Mutating a nanobody against a bacterial cupin protein

The target is a bacterial (S)-ureidoglycine aminohydrolase cupin domain-containing protein: MPEISIQKQCAGLTDLVNVESFGEPIGDLPLQTDNGFYSEGNMICGTWECDPGKLQLDLDVTEFCHLLEGHWKFVSESGQVSEVKAGDSWVFPRGWKGTAEVIEKVRKVYMMITD

The starting binder is a nanobody: AVQLQASGGGFVQPGGSLRLSCAASGFTYYFYAKGWFRQAPGKEREFVSAIEGNVGRTYYADSVKGRFTISRDNSKNTVYLQMNSLRAEDTATYYCARSKYISLDGVVSDDDFDVWGQGTQVTVSS

This is the structural model for those sequences.
Amino acid sequence: MPEISIQKQCAGLTDLVNVESFGEPIGDLPLQTDNGFYSEGNMICGTWECDPGKLQLDLDVTEFCHLLEGHWKFVSESGQVSEVKAGDSWVFPRGWKGTAEVIEKVRKVYMMITD
Amino acid sequence: AVQLQASGGGFVQPGGSLRLSCAASGFTYYFYAKGWFRQAPGKEREFVSAIEGNVGRTYYADSVKGRFTISRDNSKNTVYLQMNSLRAEDTATYYCARSKYISLDGVVSDDDFDVWGQGTQVTVSS
Repeated sequence: MPEISIQKQCAGLTDLVNVESFGEPIGDLPLQTDNGFYSEGNMICGTWECDPGKLQLDLDVTEFCHLLEGHWKFVSESGQVSEVKAGDSWVFPRGWKGTAEVIEKVRKVYMMITD
Repeated sequence: AVQLQASGGGFVQPGGSLRLSCAASGFTYYFYAKGWFRQAPGKEREFVSAIEGNVGRTYYADSVKGRFTISRDNSKNTVYLQMNSLRAEDTATYYCARSKYISLDGVVSDDDFDVWGQGTQVTVSS
């Protein structure tokens, strides 16, 4: 019987753990931490944090995100600039390439689809 | 290309312990499920244990429950198999593998896995 999965108080979580970087660092490697609460089929959900820093991304997933905290700037390979702040939602489409610069420490809730 | 490196095999007496490690090289997301399989001479390859990368749900073959423990370190994209109370029947080449799935069913088969490491030999003998 499938049941509802809940991650409560995502903005207040204190049990995120260190994970391998999602991209290649440009400069120092920022600390990245995660707490996944849902993992079925090709979908995962969780809360993720990243300290200030810059990553080169080459995404092989589609990812819906909602930002709980911080400020993040994306520059696509084609030059499009996008910025998100606390309260914003966005989607990384599969195949997105570019840089992602955490300007102020970010915390997001996310759903990734791997296929 | 992603590659897996299994290590930690060796020669041990019955009742002994070994710890296997499986590290990924090349880029692969840490949240794919990973597992251990083994093959003894003259037998089909069989499932030993698996762990889901994101939420950490674990799976064990009945023959190893209570003796083997799988764990993971997502900061290194690495899984471990702690093998305790080893028996002669545990003698096999042990393979680590990455699943094409994030989440596994209750029945785990080698068809669920698409990236395989080189095997490491575990020999349990007096």

The site lies mostly on the target's strands and adjoining loops. It offers hydrophobic side chains, including Val19, Phe22, Ile44 and Met112, among the acidic Glu20, Asp34, Glu40, Asp58 and Asp60. The nanobody meets it with all three binding loops (CDR1, CDR2 and CDR3) and a stretch of framework. Residues are numbered sequentially along each chain, without an antibody numbering scheme.

Every structure and outcome here is computed, and none has been measured. Each round mutates the best design so far, called the template.

Round 1. What does S103L do in CDR3, where Ser103 hydrogen-bonds to the backbone of the target's Ser39 and rests against its Glu40? The variant comes out far behind in the prediction and is set aside. It has no reliable pose, so its contacts are unknown, but leucine lacks the hydroxyl that makes the hydrogen bond, a likely part of the cost.

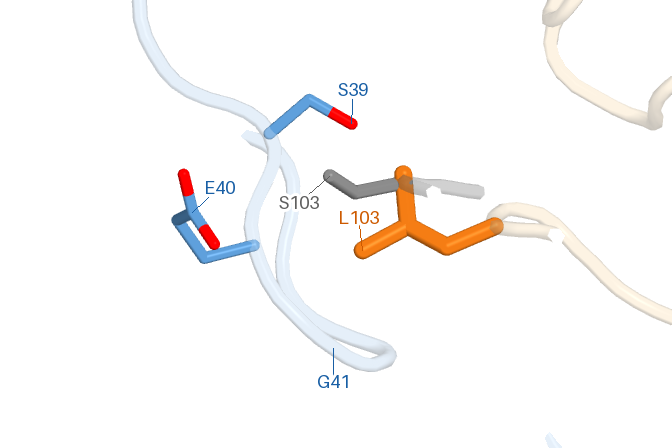
S103L beside target Ser39, Glu40 and Gly41, with the old side chain in gray, the new one in orange and target residues in blue. Each close-up shows one of several predicted models, with close polar atoms joined by dashes; the discussion ignores those that don't recur across predictions.

Round 2. How does Y30G fare, given that Tyr30 in CDR1 lies against the target's Val19 and Phe22? The calculation strongly disfavors it and cannot place the binder with confidence. Glycine probably leaves this hydrophobic patch uncovered, and it may also loosen the loop.

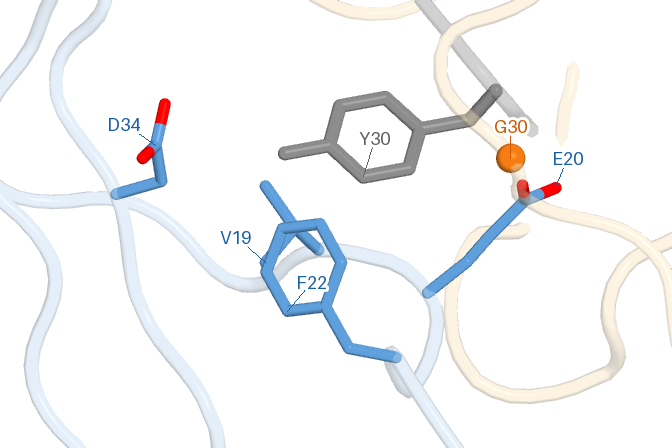
Y30G with target Val19, Glu20, Phe22 and Asp34.

Round 3. Phe27 in CDR1 also touches the target's Phe22, so what follows from F27N? The prediction is about level with the template, which stays. Asn27 makes no lasting contact, and the binder's Tyr30 loses touch with Phe22, suggesting that these particular contacts add little on balance.

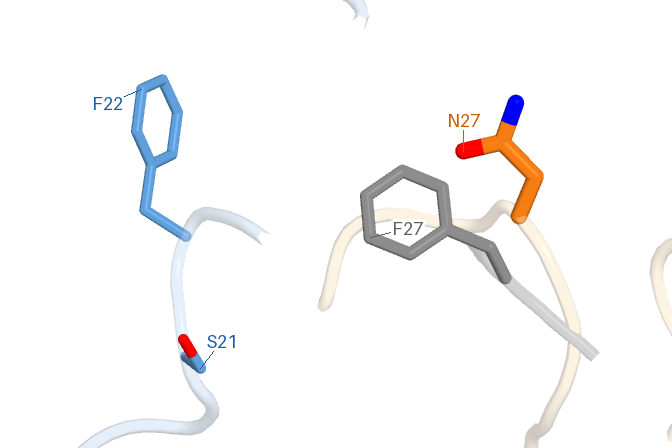
F27N near target Ser21 and Phe22.

Round 4. What if S103K puts a positive charge where serine bonds to the target's Ser39 backbone and touches its acidic Glu40? This variant is expected to be a weaker binder. No dependable pose emerges, and any attraction to Glu40 apparently fails to make up for losing the small hydrogen-bonding side chain.

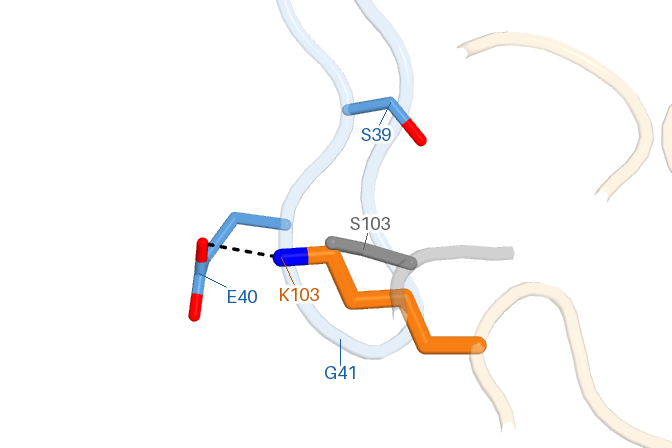
S103K alongside target Ser39, Glu40 and Gly41.

Round 5. What comes of F31P/R57K, when Phe31 in CDR1 nestles among the target's Phe22, Ile44, Met112 and Thr114, and Arg57 in CDR2 only grazes its Glu40? The pair underperforms badly in silico, with no trustworthy placement. Proline removes a well-packed ring and restricts the backbone, which makes it the likelier cause, though the two mutations are not tested apart.

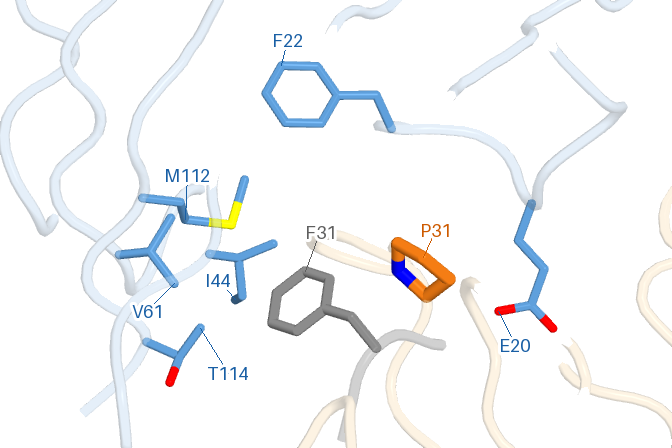
F31P among target Phe22, Ile44, Met112 and Thr114.

Round 6. Tyr29 in CDR1 touches the target's Asp60 and Val61 and bonds to the Asp60 backbone, while Ser103 contacts target Ser39 and Glu40, so how does Y29S/S103I compare? It is disfavored by the calculation, and its pose is uncertain. Serine may be too short to reach the partners of Tyr29, and isoleucine has no hydroxyl to replace that of Ser103. Either loss could be responsible.

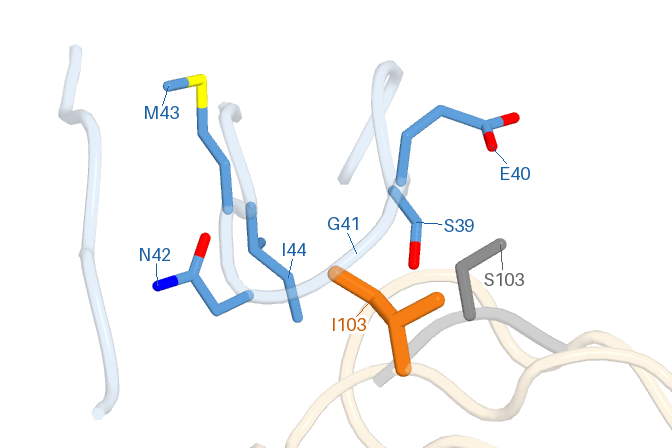
S103I with the target stretch from Ser39 to Ile44.

Round 7. What happens when Y30R swaps the ring lying on the target's Val19 and Phe22 for a long, positive side chain? The mutation is expected to hurt, and the binder finds no convincing position. Despite the acidic residues in the area, arginine is presumably a poor substitute for a ring on this hydrophobic patch.

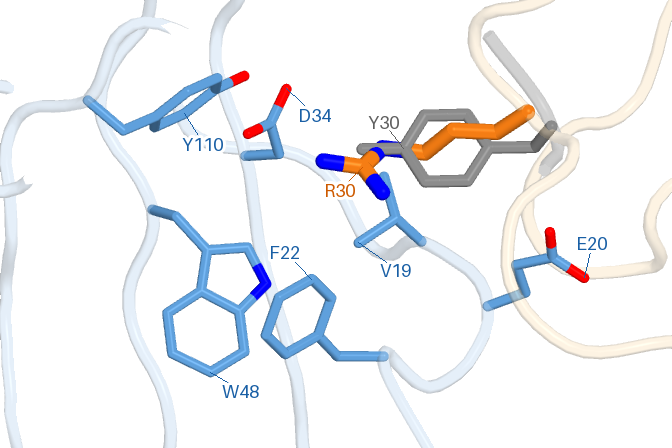
Y30R amid target Val19, Glu20, Phe22, Asp34 and Trp48.

Round 8. And Y30K, which offers a flexible amine in place of the same ring on target Val19 and Phe22? It falls far behind the template in the prediction, again without contacts that can be trusted. Lysine lacks even the flat end group of arginine, which may make it a still poorer mimic of tyrosine.

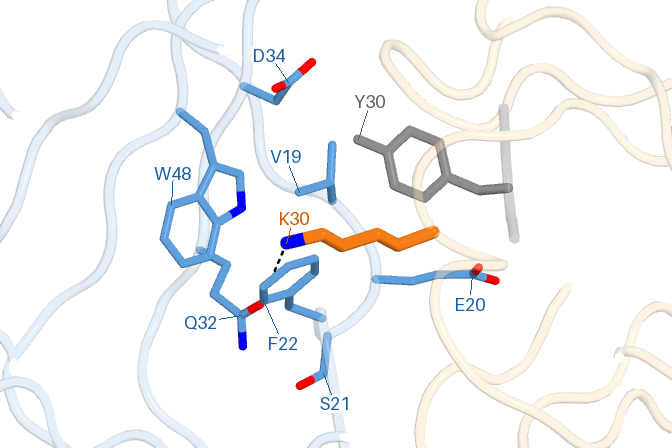
Y30K surrounded by target Val19, Glu20, Phe22, Asp34 and Trp48.

Round 9. How does an aromatic ring, introduced by S103F, compare with the serine that meets the target's Ser39 backbone and Glu40? It underperforms in silico and gives no reliable pose, so the starting design remains the template. Aliphatic, charged and aromatic replacements all give up serine's small size and its hydroxyl, and either feature could be what matters.

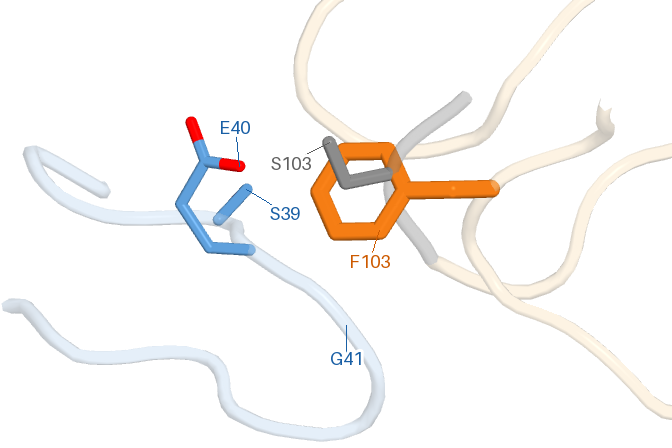
S103F next to target Ser39, Glu40 and Gly41.

Round 10. What does F27S bring, putting a small polar residue where the binder's Phe27 leans on the target's Phe22? It comes out ahead in the prediction and becomes the template. Ser27 has no persistent contact with the target, but over in CDR2, Arg57 gains a hydrogen bond to the target's Ser39 backbone. The benefit may be an indirect shift in how the loops sit. Simply removing the ring cannot explain it, since asparagine does that with no gain.

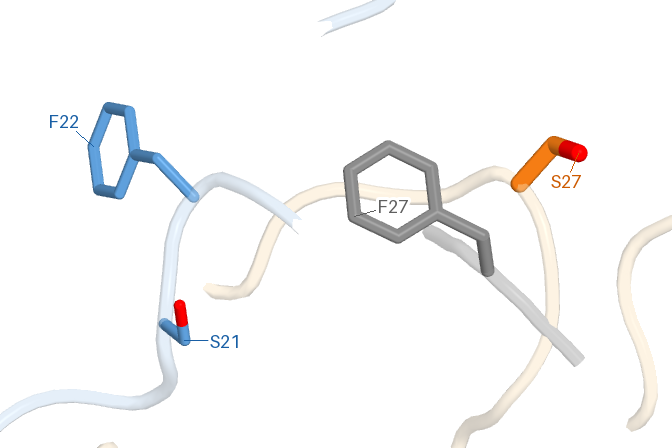
F27S near target Ser21 and Phe22.

Round 11. The binder's Arg57 now has a salt bridge to target Glu40 as well as its bond to Ser39, and its Phe31 fills the patch around target Ile44 and Met112, so what does F31L/R57H do? The variant is expected to be a much weaker binder, and its placement is unresolved. Leucine may cover the patch less fully than a ring, while the shorter, mostly neutral histidine is unlikely to keep the salt bridge. Their shares of the loss cannot be separated.

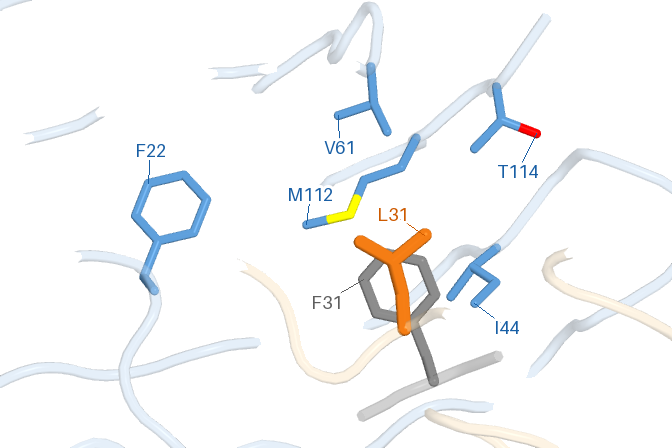
F31L among target Phe22, Ile44, Val61, Met112 and Thr114.

Round 12. What is the effect of N54S in CDR2, where Asn54 sits against the target's Gly36 and Ile44? The calculation favors it, and it joins F27S in the template. Ser54 keeps the contact with Ile44 and gives up the one with Gly36. A smaller side chain may fit more comfortably against the strands, although no new contact accounts for the gain.

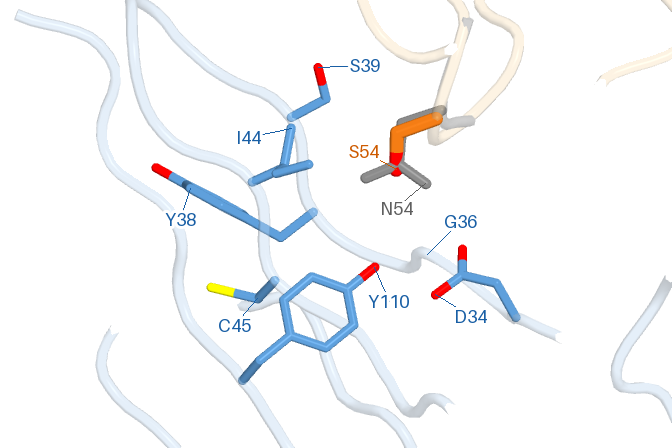
N54S with target Gly36, Tyr38, Ser39 and Ile44.

Round 13. Glu52 in CDR2 only brushes the target's Ser39, so what follows when E52R reverses its charge? The mutation is expected to hurt greatly, and no credible pose results. Arginine may be too bulky here, or may repel the binder's own Arg57. A light contact evidently does not mean that a position is free to change.

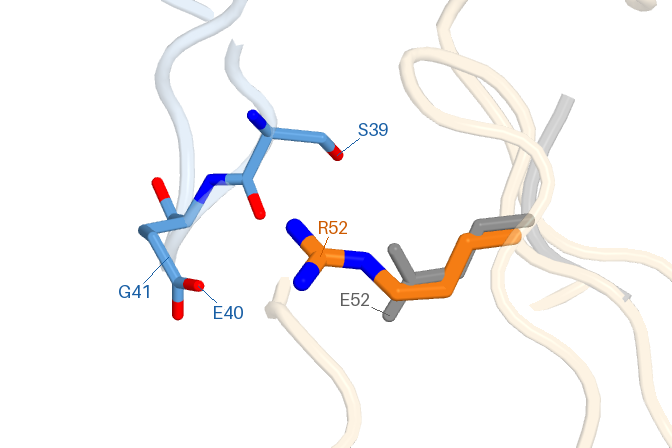
E52R laid onto the template's pose, near target Ser39, Glu40 and Gly41.

Round 14. In this template Tyr30 touches the target's Val19 and Phe22 and also hydrogen-bonds to its Asp34, so how does Y30F fare? It underperforms by a wide margin in silico. Phe30 still lies against target Val19, Glu20, Phe22, Asp34 and Trp48, but it cannot make the hydrogen bond. Elsewhere in CDR1, Tyr29 loses its bond to the target's Asp60 backbone and Phe31 loses contact with target Phe22. The hydroxyl probably helps position the whole loop, a job that wider packing does not replace.

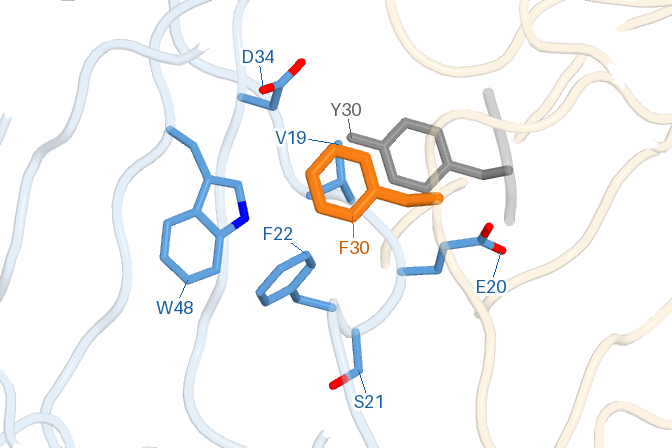
Y30F amid target Val19, Glu20, Phe22, Asp34 and Trp48.

Round 15. What happens when R57Y/S103Y replaces two binder residues that each bond to the target's Ser39 backbone and contact its Glu40? The pair is heavily disfavored by the calculation, which yields no firm placement. Tyrosine cannot supply arginine's salt bridge, and two large rings may crowd this part of the target, though neither mutation can be blamed alone.

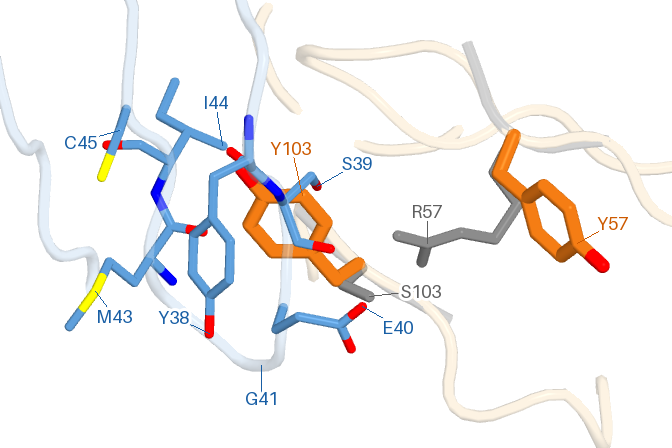
R57Y/S103Y laid onto the template's pose, with target Tyr38, Ser39, Glu40 and Gly41.

Round 16. What does I102L/D105G do in CDR3, where Ile102 touches the target's Asn42, Ile44 and Thr114, and Asp105 lies near the like charge of its Glu40? The pair outperforms the template in silico and is kept. Leu102 retains those contacts and reaches target Met112 and Ile113, while Gly105 has no steady partner.
In CDR1, Tyr29 moves its hydrogen bond from the backbone of target Asp60 to that of Asp58, Tyr32 gains a bond to Asp60, and Tyr30 trades packing against target Phe22 for Asp34. Better hydrophobic fit and relief of charge repulsion are both plausible reasons, and this round cannot tell them apart.

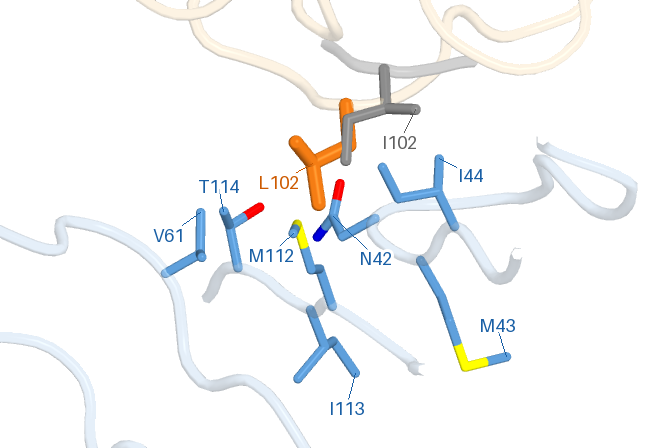
I102L among target Asn42, Ile44, Met112, Ile113 and Thr114.

The best design overall carries F27S/N54S/I102L/D105G: AVQLQASGGGFVQPGGSLRLSCAASGSTYYFYAKGWFRQAPGKEREFVSAIEGSVGRTYYADSVKGRFTISRDNSKNTVYLQMNSLRAEDTATYYCARSKYLSLGGVVSDDDFDVWGQGTQVTVSS

It comes out far ahead of the starting design in the prediction, and its interface is modelled with moderate confidence.

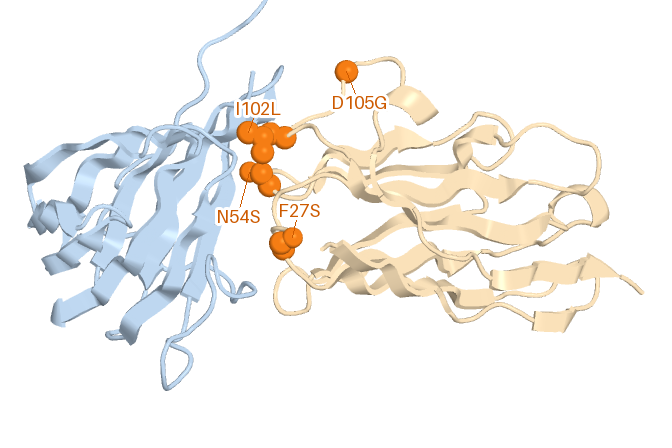
The final complex, with the target in pale blue, the binder in pale orange and the side chains that differ from the start as orange spheres.

Against this target, the predictions favor a binder that covers the hydrophobic patches and hydrogen-bonds around them. In CDR1, that means a ring at position 31 against target Phe22, Ile44 and Met112, and tyrosine at 30, with its ring on target Val19 and its hydroxyl on Asp34. Leucine at binder position 102 extends the hydrophobic cover, while Tyr29 and Tyr32 bond to the target's Asp58 backbone and Asp60. The binder's Val55 and framework residues Asn74, Ser75 and Asn77 also make contacts, but are untested.

Around the target's Ser39 to Gly41, the predictions favor a polar set of binder residues: glutamate at 52, arginine at 57 for the salt bridge to Glu40, and a small hydroxyl at 103, which in the final model bonds to the Gly41 backbone. They also prefer serine at 27 and 54, and possibly no negative charge at 105. The evidence for positions 29, 31, 57, 102 and 105 comes from paired mutations and is less certain. The changes they disfavor are bulky side chains at 103, arginine at 52, and every replacement tried for Tyr30, even phenylalanine. Although the site is rich in acidic residues, none of the added positive charges is predicted to help.